# Nanobody mutants against an HTH arsR-type domain

The target was an HTH arsR-type domain-containing protein from Candidatus Bathyarchaeota.

Target sequence: MRKVRNVKTGLKARTKILFALEKESYNALFLSNISSLSYSVVLYHLNLLKKENIVKRGRKRPYYWLLTGIGQKKLIP

Starting nanobody, numbered sequentially along the chain: QVQLQESGGGLVQPGGSLRLSCAASGRPVSESVISWFRQAPGKEREFVAVAFWSRGEVFYADSVQGRFTVSRDDAKNTVYLQMNSLKPEDTAVYYCAIYVGRGGEGPKTYWGQGTQVTVSA

In silico complex, binder last:
């Protein structure tokens, strides 16, 4: 019960972030606003997605996040 | 510049329905991430819905799931919030927002002025 709820919440969070990044890049604060998730939750998921090579962060300020080629393939139905 | 104007608010009895409109200019709504928020007096602004048109997905707050529906009319460049089975706790000023990502103008959130919805017996 506990783990199932947490997994569903994480999947919704990841899905919102990925859908937001589909066509445009955003910094973490704007992703927080778009997803209605806290800044720390957004960063947590972005870093997990980065470890999976699904997203990457720009090297210079402002730090924009964007989908990689792998990330774009995961959004294709 | 993106400009947004909400309309369609009003006074309605519990169980009634309203359709809010968010008319946009300066950017196609179909190419935008669009959300609805609401703010009741003395409370923080509350998320209502966010639409990701390219995926055909809308995420709703739990409190409105199954009662509210987001749609759009591309010819009028307008987003709608259909609100059914309204309850007194839905009383708030409703805002739409468009999120524009990295581009010539940089990332920016555009807000409308809001439209009042009042649900009372």
């Amino acid at each position: 019960m506990r783990k199932v709820r947490n997994v569903k919440t994480g999947l919704k969070a990841r899905t919102k972030i990925l859908f937001a990044l589909e066509k445009e890049s955003y910094n973490a604060l704007f992703l927080s606003n778009i997803s209605s998730l806290s800044y720390s939750v957004v960063l947590y998921h972005l870093n997990l997605l980065k470890k999976e090579n699904i997203v990457k962060r720009g090297r210079k300020r402002p730090y924009y996040w964007l989908l990689t080629g792998i990330g774009q393939k995961k959004l294709i139905p | 510049q993106v400009q947004l104007q909400e309309s369609g608010g009003g006074l309605v009895q519990p169980g009634g329905s309203l359709r809010l409109s968010c008319a946009a200019s300066g950017r196609p709504v179909s190419e935008s991430v669009i959300s609805w928020f609401r703010q009741a007096p003395g409370k923080e602004r509350e998320f209502v819905a966010v639409a990701f048109w390219s995926r055909g997905e809308v995420f709703y707050a739990d409190s409105v799931q199954g009662r509210f529906t987001v749609s759009r009319d591309d010819a009028k460049n307008t987003v709608y919030l259909q609100m059914n089975s309204l309850k007194p706790e839905d009383t708030a000023v409703y805002y739409c927002a468009i999120y524009v990502g990295r581009g010539g103008e940089g990332p920016k959130t555009y807000w409308g002025q809001g439209t009042q919805v009042t649900v009372s017996a």

All structures and effects described here were computed, and none was measured.

## P107R

With P107R, the binder was predicted to form its complex less readily. P107 in CDR3 had rested against the target's F30 and Y64, and the mutant could not be placed reliably. A compact proline probably suited those aromatic rings better than a long, charged arginine. The starting sequence remained the working design.

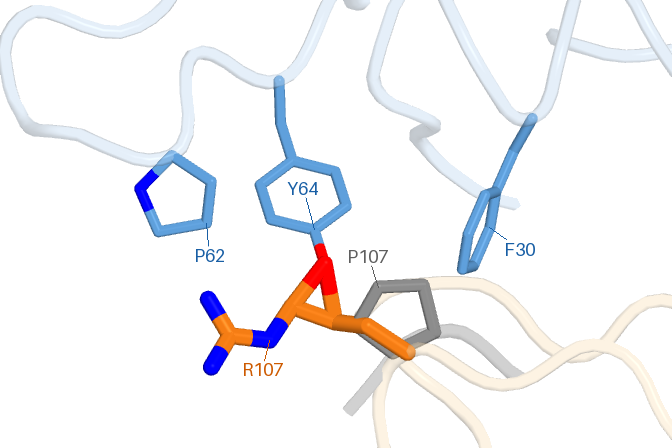
P107R near target F30, P62 and Y64, with the old side chain in gray, the new one in orange and target residues in blue. Each close-up shows one of several predicted models, with close polar atoms joined by dashes; some don't hold up in repeat predictions, and the text doesn't count them.

## R27M

R27M gave what was likely a poorer binder than the working design. R27 in CDR1 had formed a salt bridge with E24 in a target loop. The mutant's pose was uncertain, but uncharged methionine could not have kept that pairing, which may explain the loss.

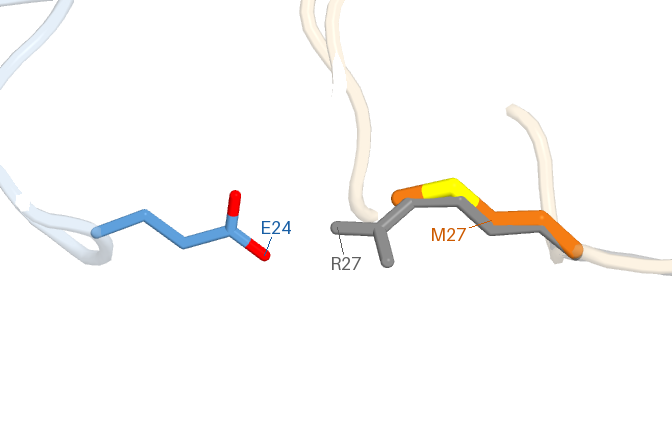
R27M beside target E24, with the mutant laid onto the earlier design's pose.

## R55K

With R55K introduced, predicted affinity fell. R55 in CDR2 had lain against target F19 and L75 and hydrogen-bonded to the L75 backbone. No dependable pose emerged with lysine, which kept the charge but lacked arginine's flat guanidinium group. Positive charge alone was apparently not enough here.

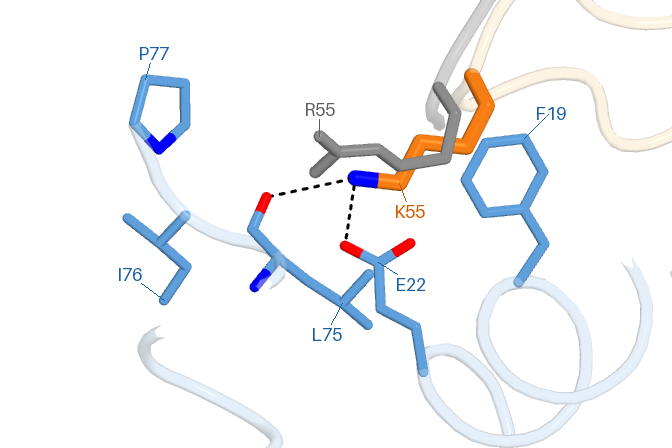
R55K near target F19, E22 and L75.

## Y99W

Introducing Y99W greatly increased predicted affinity. Y99 in CDR3 had contacted the target's helical residues N33 and I34. Tryptophan kept both, reached Y26 and F30, and made a backbone hydrogen bond with Y26. Its larger ring probably covered this mostly hydrophobic patch more fully. Elsewhere, binder V33 gained contact with target I34, while binder F59 lost target T15. This mutant became the working design.

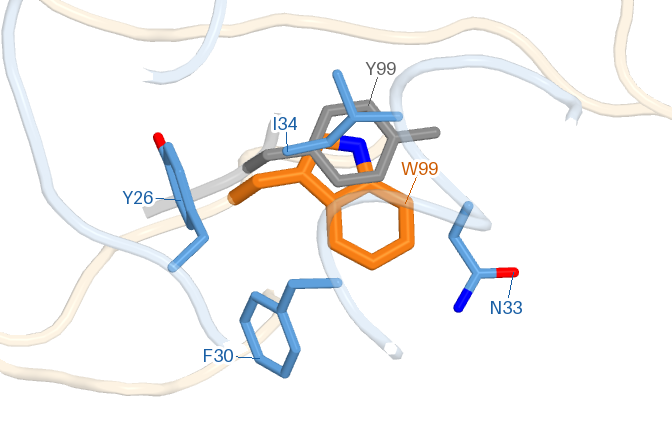
Y99W among target Y26, F30, N33 and I34.

## R55L

The R55L mutant was predicted to bind far worse. In the working design, R55 had a salt bridge with target E22 as well as its F19 and L75 contacts. Leucine could supply neither that bridge nor a side-chain hydrogen bond, a plausible cost in this background, although the mutant's placement was unresolved.

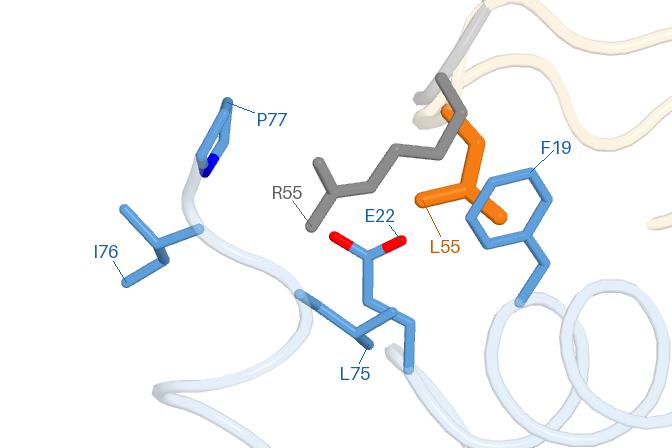
R55L near target F19, E22 and L75, with the mutant laid onto the earlier design's pose.

## F52D, R55Y and E57R

With F52D, R55Y and E57R together in CDR2, the complex was expected to form far less readily. F52 had nestled among target K16, F19, A20 and I34, and both R55 and E57 had touched F19. The mutant had no trustworthy pose. Aspartate seemed ill suited to the largely nonpolar site of F52, but no single mutation could be blamed.

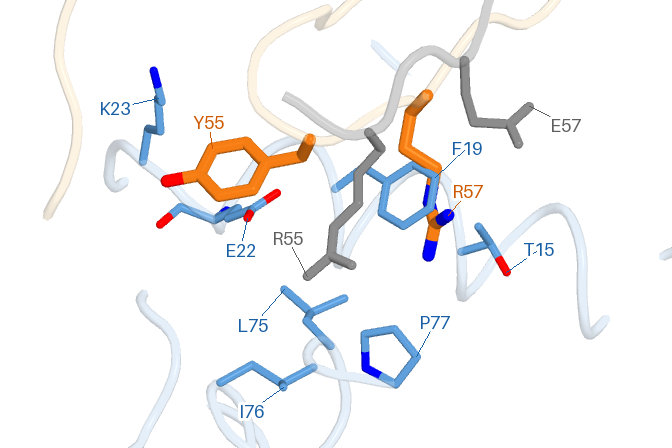
R55Y and E57R near target F19, E22 and L75, with the mutant laid onto the earlier design's pose.

## V100T

V100T yielded a likely poorer binder than the working design. V100 in CDR3 had only grazed target E24, Y26 and F30, and the similarly shaped but more polar threonine did the same. Binder W99 stopped lying against target Y26, so the cost may have been indirect.

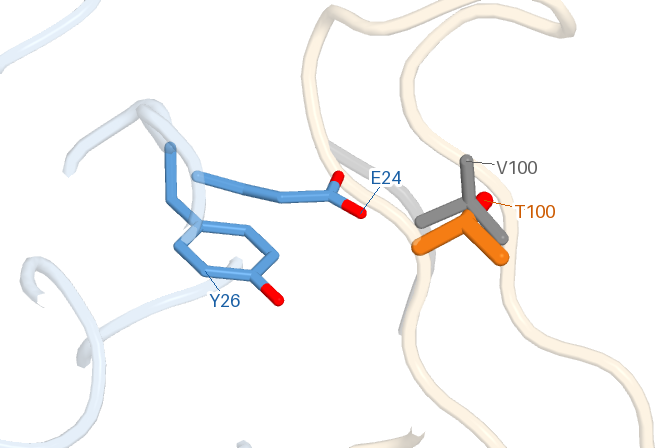
V100T beside target E24 and Y26.

## R27G, F59A and P107L

With R27G, F59A and P107L introduced, predicted affinity fell sharply, and the binder's position became uncertain. Glycine removed the charge that had paired with target E24. Alanine removed a CDR2 ring that had lain against target K12, K16 and F19, and leucine replaced the proline beside target F30. Any of these could have contributed.

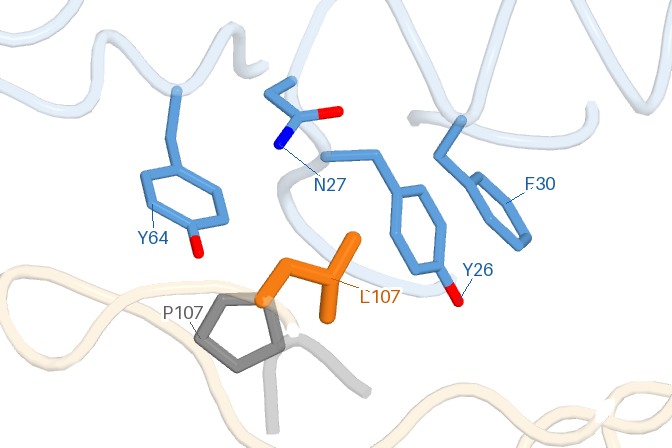
P107L near target Y26, F30 and Y64.

## V100W, G101Y and K108L

Introducing V100W, G101Y and K108L into CDR3 decreased predicted affinity. The binder adopted a different pose. G101 had made a backbone hydrogen bond with target E24, whereas tyrosine leaned against target E22, K23 and E24. V100 and K108 had been marginal contacts, and neither replacement engaged the target consistently. The added bulk may have forced the shift, but the individual effects were not separated.

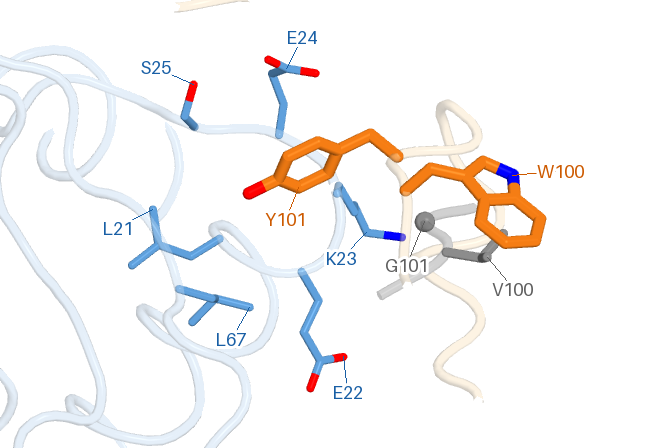
G101Y and V100W near target E22, K23, E24 and S25, with the old binder laid onto the new pose.

## F59L

The F59L mutant was predicted to bind much worse, and no convincing arrangement was found for it. F59 had lain along a target helix, against F19, K12 and K16. Lysine's hydrocarbon stem can pack against a flat ring, and the smaller, branched leucine probably matched this surface poorly.

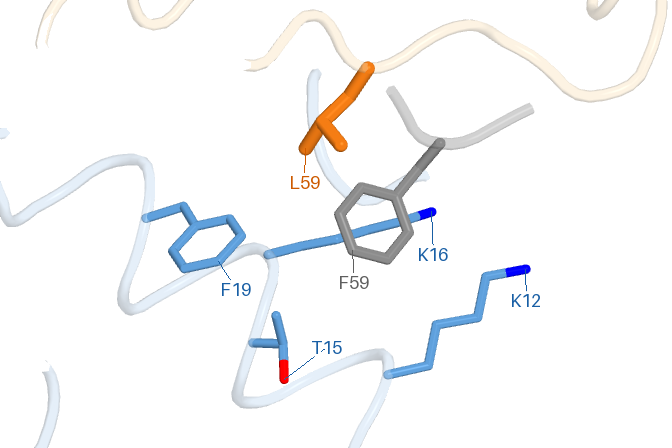
F59L against target K12, T15, K16 and F19.

## E31V

With E31V, the complex was expected to form less readily. E31 in CDR1 had brushed target K23 and E24, while valine made no lasting contact. Binder W99 also lost its packing against target Y26. That change, or the loss of a weak attraction to K23, may have been responsible.

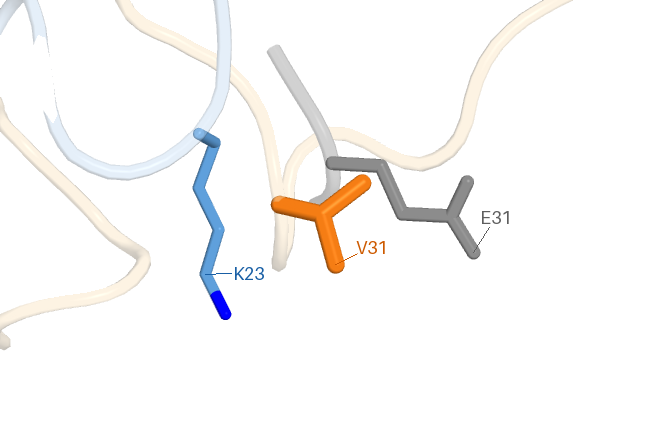
E31V near target K23.

## F59Y

F59Y gave what was likely a far poorer binder than the working design. Tyrosine kept the ring that had met target K12, K16 and F19, adding only a hydroxyl, yet the mutant could not be placed with confidence. Taken with F59L, this suggested a site closely fitted to phenylalanine.

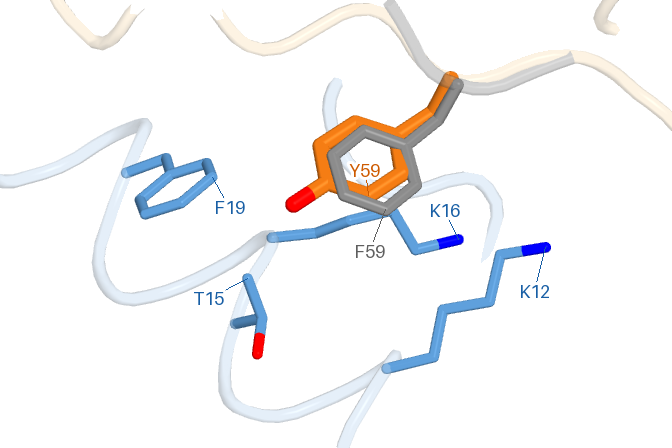
F59Y near target K12, T15, K16 and F19, with the mutant laid onto the earlier design's pose.

## V33I

With V33I introduced, predicted affinity rose. V33 in CDR1 had contacted target I34, and isoleucine also reached A20 and Y26, probably filling a small hydrophobic gap with its extra carbon. Binder W99 gave up its packing against target Y26, but binder G101 gained a backbone hydrogen bond with that residue. The working design now carried Y99W and V33I.

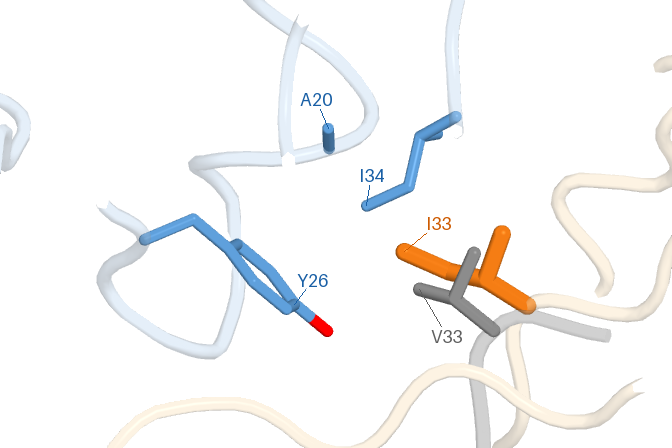
V33I among target A20, Y26 and I34.

## R55L, E57R and V100T

Introducing R55L, E57R and V100T greatly decreased predicted affinity. R55 had contacted target F19, E22 and L75, with a salt bridge to E22. E57 had touched target F19, and V100 had skimmed target E24 and Y26. The mutant gave no reliable pose. The drop resembled that of R55L alone, though the cause was not isolated.

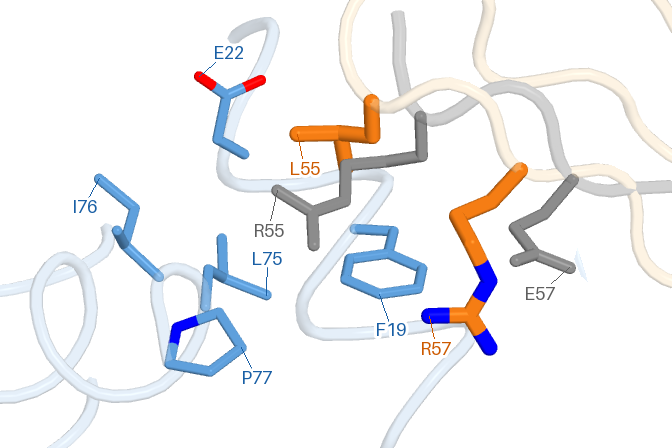
R55L and E57R near target F19, E22 and L75.

## V100T with I33 present

On this background, the V100T mutant was predicted to bind about as well as the working design, which was retained. Threonine kept valine's light contact with target E24 and Y26 and also grazed F30, while binder W99 lost its backbone hydrogen bond with Y26. The mutation may have mattered less here because binder I33 had already taken over the packing against Y26.

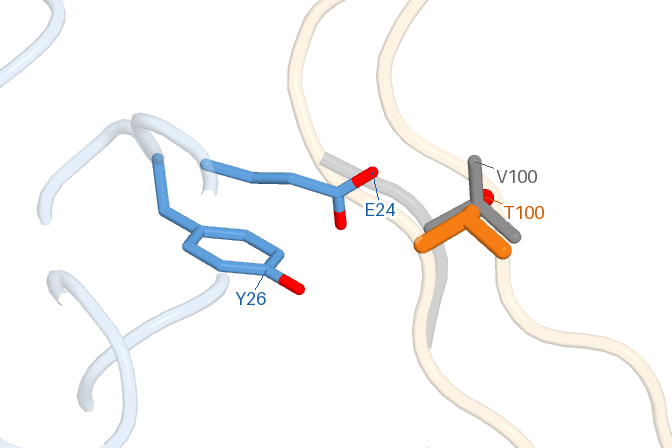
V100T beside target E24 and Y26.

## W53L, R55L and E57R

With W53L, R55L and E57R in CDR2, the complex was predicted to form more readily. Neither tryptophan nor leucine at position 53 engaged the target consistently. L55 lay against target F19 and E22, without arginine's salt bridge or L75 contact, and R57 touched F19 as E57 had.

These contacts did not explain the gain. R55L and E57R had fared badly alongside V100T, so W53L may have helped the loop accommodate them, but it was never tested alone. All three mutations entered the working design.

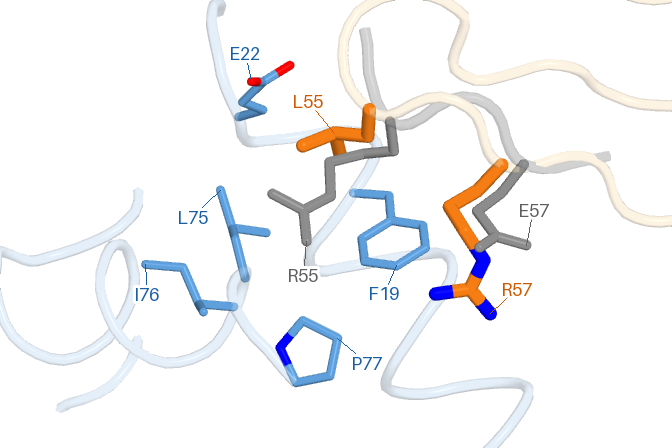
R55L and E57R near target F19, E22 and L75.

## Final design

The best design overall carried V33I, W53L, R55L, E57R and Y99W. It had a confidently modelled interface and was predicted to bind far better than the starting nanobody.

Final sequence: QVQLQESGGGLVQPGGSLRLSCAASGRPVSESIISWFRQAPGKEREFVAVAFLSLGRVFYADSVQGRFTVSRDDAKNTVYLQMNSLKPEDTAVYYCAIWVGRGGEGPKTYWGQGTQVTVSA

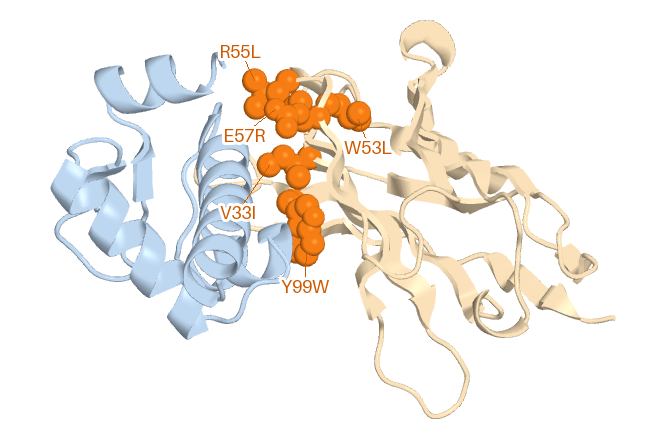
The final complex, with the target in pale blue, the binder in pale orange and side chains that differ from the start as orange spheres.

## What the target wants from a binder

The predictions favored closely fitted hydrophobic side chains against the target's helices. Tryptophan at binder position 99 covered target F30, N33 and I34, and isoleucine at 33 spanned A20, Y26 and I34. Phenylalanines at 52 and 59 shared the target face around K16 and F19, although 52 was only changed in combination. Proline at 107 suited target F30 and Y64.

Along the target's E22 to Y26 stretch, the models favored polar contacts: a salt bridge from binder R27, a hydrogen bond from S54, and backbone hydrogen bonds from W99, G101 and R102. Position 55 depended on context, with arginine preferred among single mutations and leucine succeeding only alongside L53 and R57.

The predictions argued against replacing F59 even conservatively, removing the charge at 27 or 31, putting arginine at 107, or enlarging 100 and 101 together with K108L. Threonine at 100 was at best neutral.